Side-chain substitutions in a nanobody against a halobacterial protein

The target was a halobacterial output domain-containing protein from Halobacteriales, and the sequence used may represent just one domain of it.

Target sequence: MSMETYRMVITEDEAAEELLVDVYNIDDVIEATERVPYEEYALTSTTESSPDARETDATADVTILDVQVTRVEEAFEVRLLGDREELAVERIADADWGLTNTEA

The binding site spanned strands and loops, mixing acidic side chains with hydrophobic ones and accessible backbone groups. The binder was a nanobody (VHH).

Starting sequence: QVQLVESGGGLVQPGGSLRLSCAASGFRRRGYRLRVMGWFRQAPGQGLEAVAAISNSGGTTYYADSVKGRFTISRDNSKNTLYLQMNSLRAEDTAVYYCAAMRGLNVINLDHVPYWGQGTLVTVSS

Here is the predicted structure of the unmutated complex.
């Protein structure tokens, strides 16, 4: 019922071979989360890839938060949605995160 | 590799005080400062109980009702150290206390706790 600031944090879960997307409120409570398994996209992580977390903020008065991940050319677009509208988007490029195609 | 090392446990009389410390090290790409930290405990014959948690900035805390007003959680991010000040200790506070690094302040969801310490024993006995 009021304007709130949310922080979308994207990290790599090395052990699970996936991106982990967590959306925090100002109290560090996770309000939405999404996992993006590399296997579903025929990708794998190189042993040298260890990127820093990617963070972005959005301030909105919304009831429902969601995360939408779209695979685009050599990247993921990770969107924070509030009441089904885009609040923020981050582009996670394969090259920047050490992701390579497993298909020949 | 992440390591969480607790210290400060011991034997104390009811009404006494102890201060637990947890030294954190080995955070690679996830950044310790992006993690919520907390204390859990397990008494003999009981399940694991969330005791207290503190946000990355230190501005927001959680306390179990059983310890509220008696225990104080704090953190020093420059030293990567978490503290639990325990005052007015009671026999029912006897437990192994674990330091934890959590993904969020959702303390009842253990799926949000990727890193645990080895525990330090606190015994409150008259």

All structures were modeled, and the effects on binding were estimated from them without experimental testing. Residues are numbered sequentially along each chain, not by an antibody scheme.

Initially, in the binder's CDR3 loop, Arg103 reached target Leu20, Asp22, Tyr24, Ile30 and Thr33, while Leu105 and Asn106 lay along the target loop from Asp28 to Ile30. Binder Val36 in CDR1 and Ser55, Asn56 and Thr60 in CDR2 gathered around target Asp27 and Asp28. Binder Arg30 in CDR1 hydrogen-bonded to the backbone of target Glu12. Each variant was made from and compared with the current lead, the best design up to that point.

1. With phenylalanine in place of His112 in CDR3, the predicted effect was positive. The histidine had made no steady contact with the target, whereas phenylalanine packed against target Ile30 and Thr33. A nonpolar ring suits the branched hydrocarbon of isoleucine and the methyl group of threonine. That gain apparently outweighed the loss of packing between binder Arg103 and target Ile30, and between binder Asn106 and target Val29. This variant became the current lead.

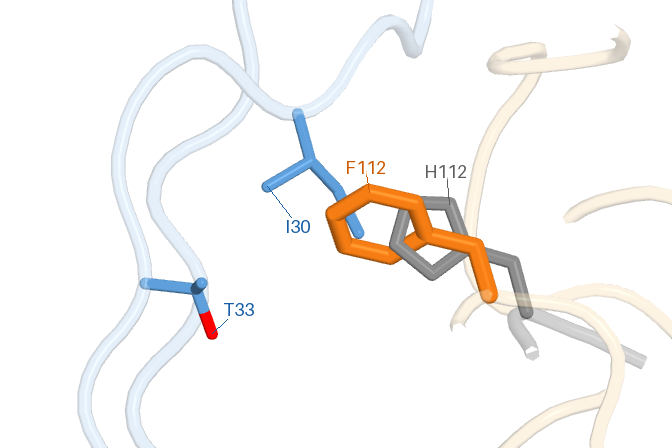
Phenylalanine (orange) in place of binder His112 (gray), with target Ile30 and Thr33 in blue. Dashes in these pictures mark polar contacts in a single prediction; some don't hold up in repeat predictions, and the text doesn't count them.

2. Valine in place of Arg103 in CDR3 had a strongly negative predicted effect. The arginine had formed a salt bridge with target Asp22, hydrogen-bonded to Thr33, rested against Leu20 and used its backbone to bond with Tyr24, although it lay near the like charge of target Arg35. The variant could not be placed reliably on the target, so its contacts were unknown. A short, uncharged side chain presumably could not span the same partners.

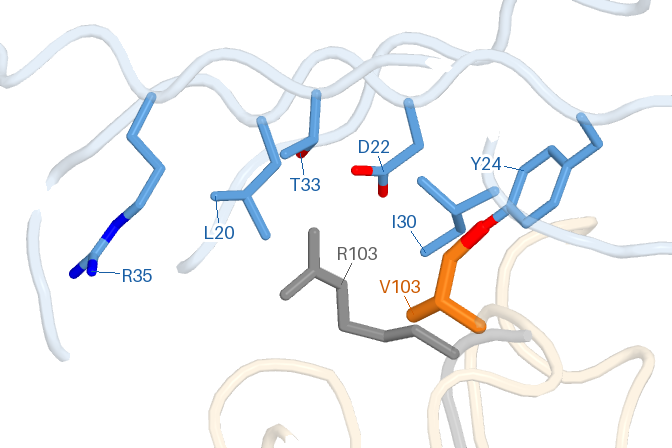
Valine in place of binder Arg103, with target Leu20, Asp22, Tyr24, Ile30, Thr33 and Arg35.

3. For lysine in place of Asn106 in CDR3, the predicted effect was strongly negative. Asparagine had nestled against target Ile30 and hydrogen-bonded to its backbone, and no dependable binding arrangement emerged with lysine. A compact amide can donate and accept hydrogen bonds at short range, a role that a long, charged side chain was probably ill suited to fill.

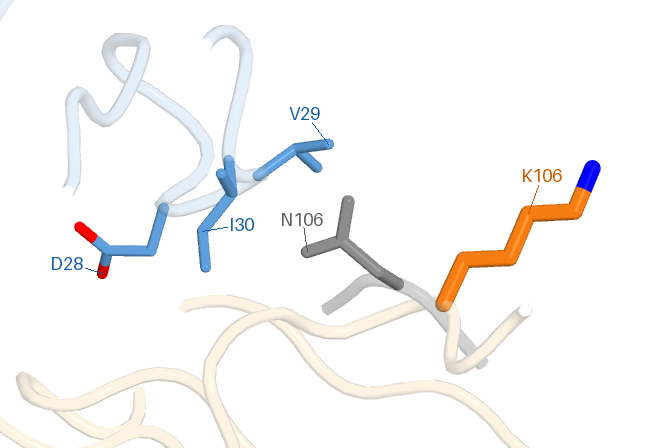
Lysine in place of binder Asn106, beside target Asp28, Val29 and Ile30.

4. Serine in place of Phe112 in CDR3 produced a large negative predicted effect. The ring had covered target Ile30 and Thr33, and without it the binder's position was uncertain. Serine is small and polar, so the likely cost was the loss of hydrophobic packing on that patch.

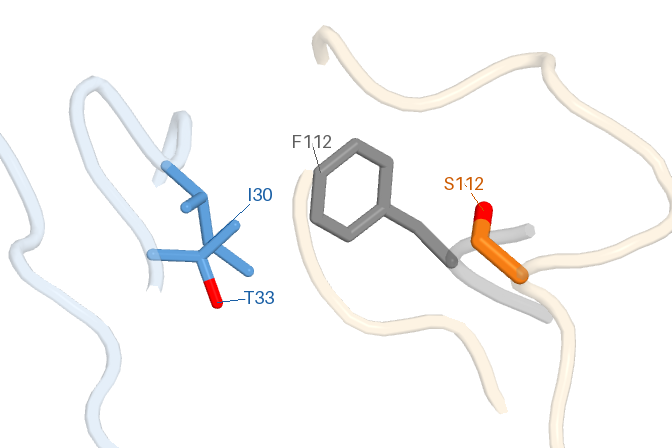
Serine in place of binder Phe112, overlaid on the earlier pose with target Ile30 and Thr33.

5. This variant combined phenylalanine in place of Tyr32 in CDR1 with serine in place of Asn106 in CDR3, and the predicted effect was sharply negative. Tyr32 had only grazed target Glu12 and Asp13, while Asn106 had bonded to the backbone of target Ile30. The new model was too uncertain to interpret. Serine may have been too short to keep that bond, but its effect could not be separated from the removal of the tyrosine hydroxyl.

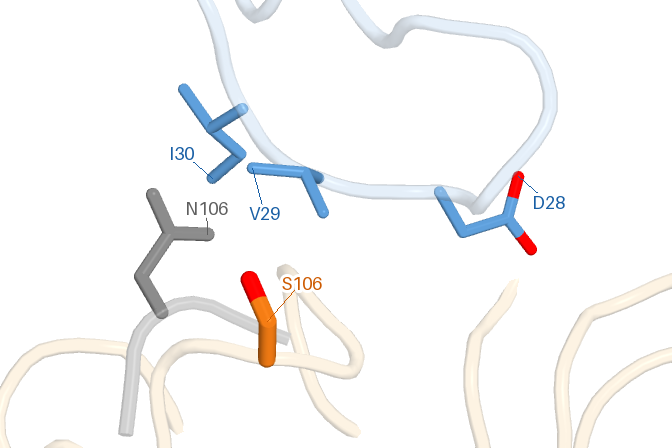
Serine in place of binder Asn106, with target Asp28, Val29 and Ile30.

6. The predicted effect of lysine in place of binder Arg35 in CDR1 was essentially neutral. Arginine had packed against target Tyr24 and formed a salt bridge with Glu55, but it also sat near the positive charge of target Arg7. Lysine kept no steady contact. Lost attraction and relieved repulsion may have roughly canceled, and the current lead was retained.

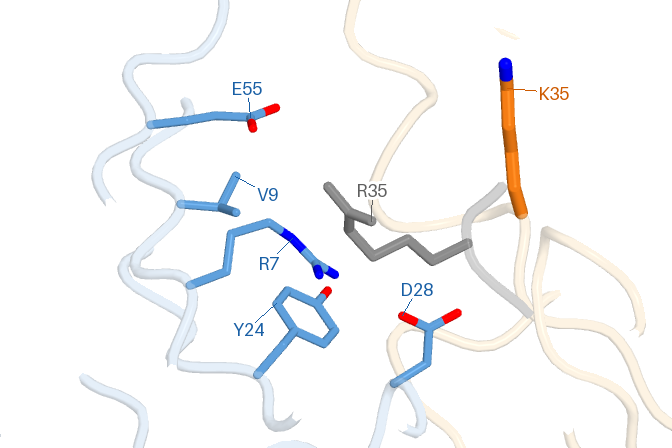
Lysine in place of binder Arg35, with target Arg7, Val9, Tyr24, Asp28 and Glu55.

7. Lysine in place of Ser55 in CDR2, together with arginine in place of Phe112 in CDR3, had a strongly negative predicted effect. Serine had lain against target Asp28, and phenylalanine against target Ile30 and Thr33. The variant had no trustworthy placement. Lysine might seem a natural partner for aspartate, but it could have crowded a close contact, while arginine brought charge to a largely nonpolar patch. Either or both could have been responsible.

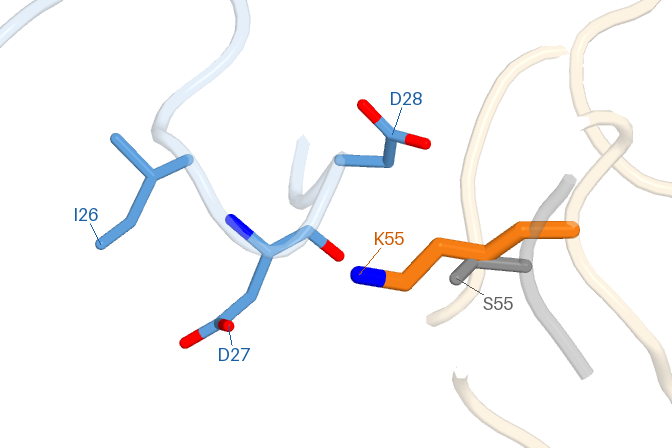
Lysine in place of binder Ser55, near target Ile26, Asp27 and Asp28.

8. With arginine in place of Asn106 in CDR3, the predicted effect was heavily negative. The model offered no reliable replacement for asparagine's packing and hydrogen bond at target Ile30. Together with the lysine variant, this suggested that fit against the target backbone mattered more here than adding positive charge to face a generally acidic protein.

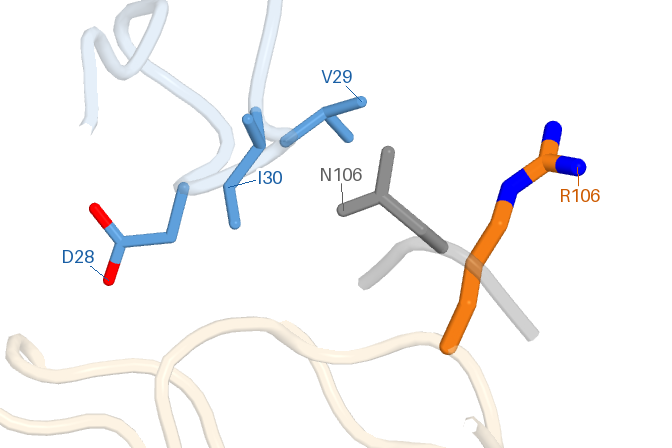
Arginine in place of binder Asn106, alongside target Asp28, Val29 and Ile30.

9. Serine in place of Arg103 in CDR3 gave a strongly negative predicted effect. The binding geometry became uncertain, as it had with valine. Serine can form hydrogen bonds, but it has neither the charge to pair with target Asp22 nor the length with which arginine had reached target Leu20 and Thr33. Polarity alone appeared insufficient.

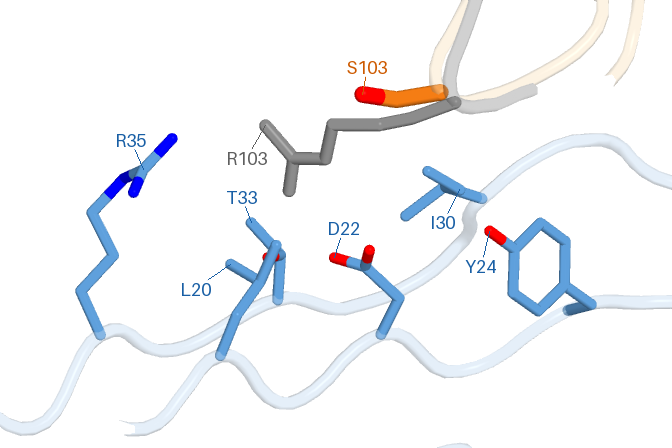
Serine in place of binder Arg103, overlaid on the earlier pose with target Leu20, Asp22, Tyr24, Ile30, Thr33 and Arg35.

10. Isoleucine in place of Arg29 in CDR1 was paired with tyrosine in place of Thr60 in CDR2, and their joint predicted effect was strongly negative. The arginine had only brushed target Glu14, Ser50 and Asp52, and the threonine by then had little contact with target Asp27. These marginal contacts did not explain the result, and the variant yielded no credible pose. Losing a positive charge near acidic residues and adding a bulky ring were both possible causes.

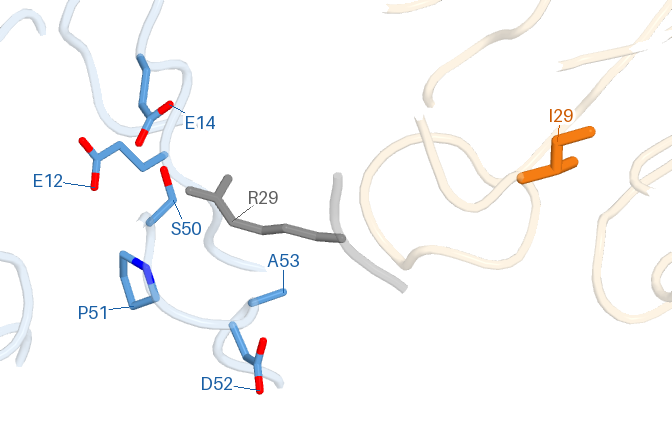
Isoleucine in place of binder Arg29, overlaid on the earlier pose with target residues including Glu12, Glu14, Ser50 and Asp52.

11. Proline in place of binder Arg33 in CDR1 left predicted binding about unchanged. Arginine had no consistent partner on the target, and proline made only glancing contact with target Thr11. The position seemed to tolerate both loss of charge and a more constrained backbone, probably because it contributed little to the interface. The substitution was not carried forward.

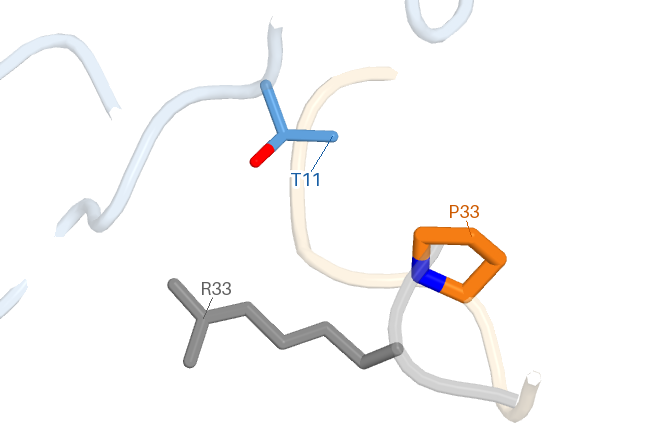
Proline in place of binder Arg33 near target Thr11, with the earlier binder overlaid on the new pose.

12. For tyrosine in place of Phe112 in CDR3, the predicted effect was neutral. Tyrosine still packed against target Ile30, though no longer against Thr33. Set beside the histidine and serine results, this suggested that a six-membered aromatic ring on Ile30 was the useful feature, with no net benefit from a hydroxyl. The current lead kept phenylalanine.

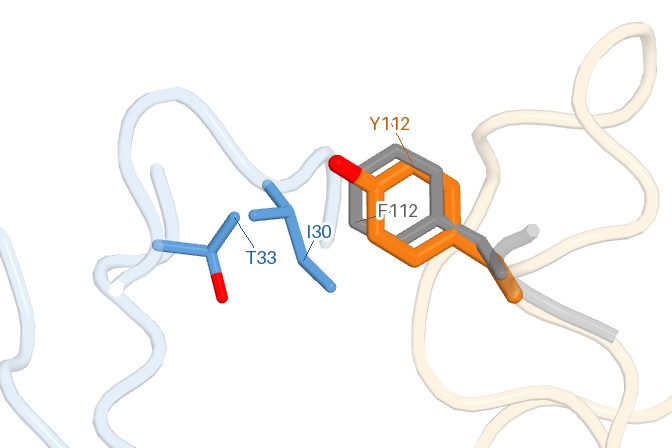
Tyrosine in place of binder Phe112, with target Ile30 and Thr33.

13. Tyrosine in place of binder Arg35 in CDR1 had a positive predicted effect. Arginine's contacts with target Tyr24 and Glu55 disappeared, as did its proximity to target Arg7, and tyrosine only lightly touched target Glu14. However, the binder shifted: the backbone of its Arg28 now hydrogen-bonded to target Glu14, its Leu105 packed against target Asp28, and its Asn106 regained target Val29. Because lysine had also shed the old contacts without any gain, the benefit plausibly came from this repositioning. The variant, carrying Tyr35 and Phe112, became the current lead.

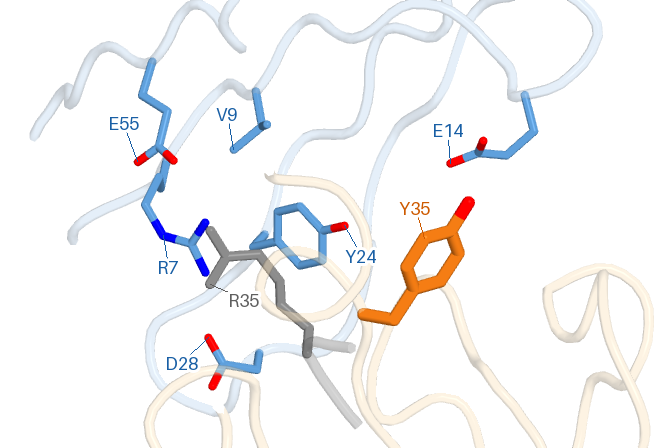
Tyrosine in place of binder Arg35, with target Arg7, Val9, Glu14, Tyr24, Asp28 and Glu55.

14. The predicted effect of asparagine in place of Arg103 in CDR3 was strongly negative. In the shifted pose, arginine had retained its salt bridge to target Asp22 and its hydrogen bonds with Tyr24 and Thr33. With the neutral amide, no convincing complex was obtained. Valine, serine and asparagine all lack arginine's reach and charge, so one or both properties were probably needed.

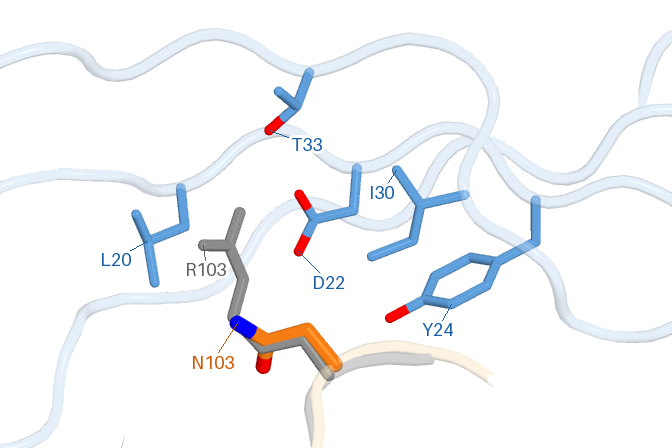
Asparagine in place of binder Arg103, overlaid on the earlier pose with target Leu20, Asp22, Tyr24, Ile30 and Thr33.

15. With isoleucine in place of Gly104 in CDR3, the predicted effect was large and negative. Glycine had made only faint contact with target Tyr24, Asp28 and Ile30, but it sat between binder Arg103 and Leu105, whose backbones both hydrogen-bonded to the target. The variant's placement was unresolved. A branched side chain may have found no room there or distorted the loop.

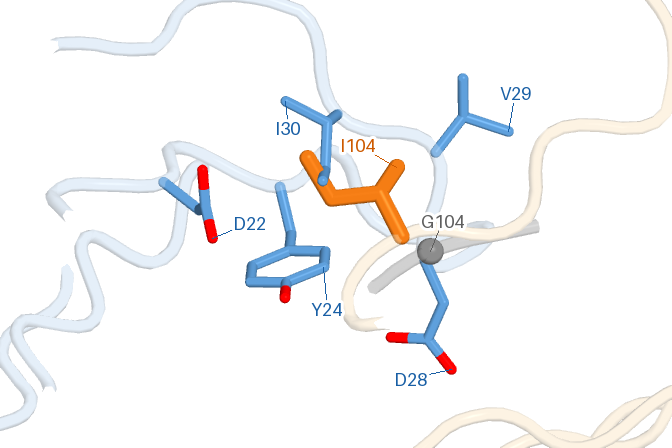
Isoleucine in place of binder Gly104, overlaid on the earlier pose with target Asp22, Tyr24, Asp28, Val29 and Ile30.

16. Tyrosine in place of Gly104 in CDR3 had a strongly negative predicted effect. Although target Tyr24 and Ile30 lay close to the glycine as potential partners for a ring, no reliable pose resulted. Aliphatic and aromatic bulk had now fared alike, suggesting a need for glycine's small size or its unusual backbone freedom.

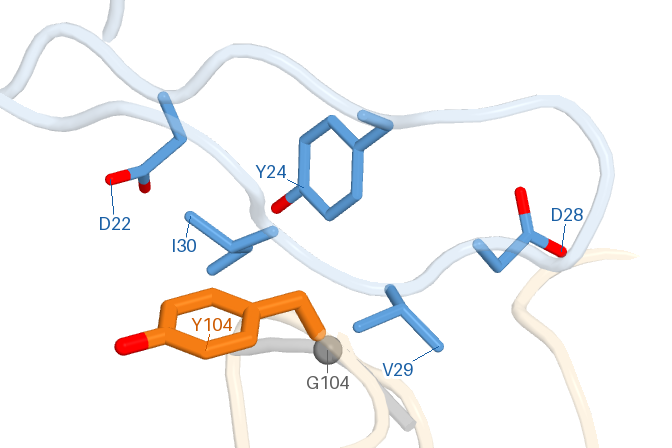
Tyrosine in place of binder Gly104, overlaid on the earlier pose with target Asp22, Tyr24, Asp28, Val29 and Ile30.

17. Threonine in place of Ser55 in CDR2 was combined with glutamate in place of Asp111 in CDR3, and the predicted effect was positive. In the current lead, serine only skimmed target Asp28, whereas threonine packed against it. Asp111 had no steady contact, while the longer glutamate just reached target Thr33. Each substitution added one carbon while preserving the functional group, perhaps closing a small gap, but neither was tested alone. Both were carried forward.

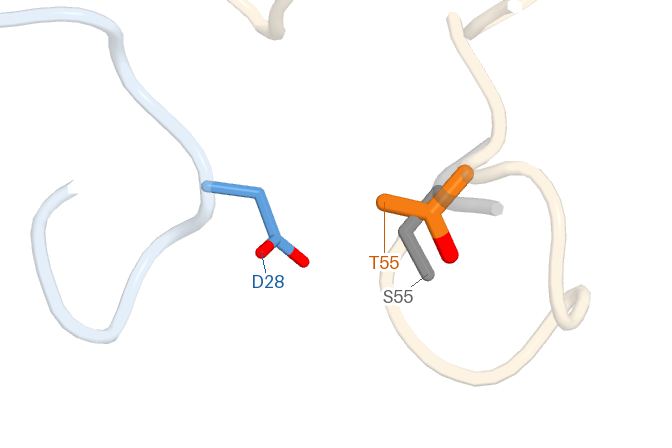
Threonine in place of binder Ser55, next to target Asp28.

The best design overall was variant 17, which differed from the start by Tyr35, Thr55, Glu111 and Phe112. Their combined predicted effect was strongly positive, although confidence in the modeled interface was moderate.

Final sequence: QVQLVESGGGLVQPGGSLRLSCAASGFRRRGYRLYVMGWFRQAPGQGLEAVAAITNSGGTTYYADSVKGRFTISRDNSKNTLYLQMNSLRAEDTAVYYCAAMRGLNVINLEFVPYWGQGTLVTVSS

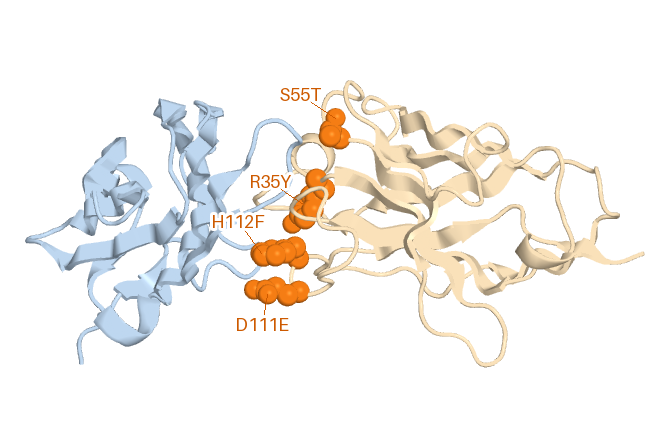
The whole final complex, with the target in pale blue, the binder in pale orange and the side chains that differ from the start as orange spheres.

Against this target, the predictions favored an interface built around CDR3. Binder position 103 called for arginine, pairing with target Asp22 and hydrogen-bonding to Tyr24 and Thr33, followed by glycine at 104. Binder Leu105, which was never varied, bonded backbone to backbone with target Asp28. Position 106 favored asparagine's compact amide against the backbone of target Ile30, and position 112 favored phenylalanine or tyrosine packed on that same residue.

Around this core, the predictions favored tyrosine at binder position 35 and, as a pair, threonine at 55 and glutamate at 111. In the final model, Tyr35 hydrogen-bonded to target Glu14, which also met binder Val2, Arg28, Arg29, Arg30 and Tyr115, while binder Arg29 formed a salt bridge with target Glu12. The substitutions to avoid, by these predictions, were shorter neutral residues at binder position 103, bulk at 104, long positive side chains at 106 and a small polar residue at 112. Despite the site's acidity, no variant that added positive charge improved predicted binding.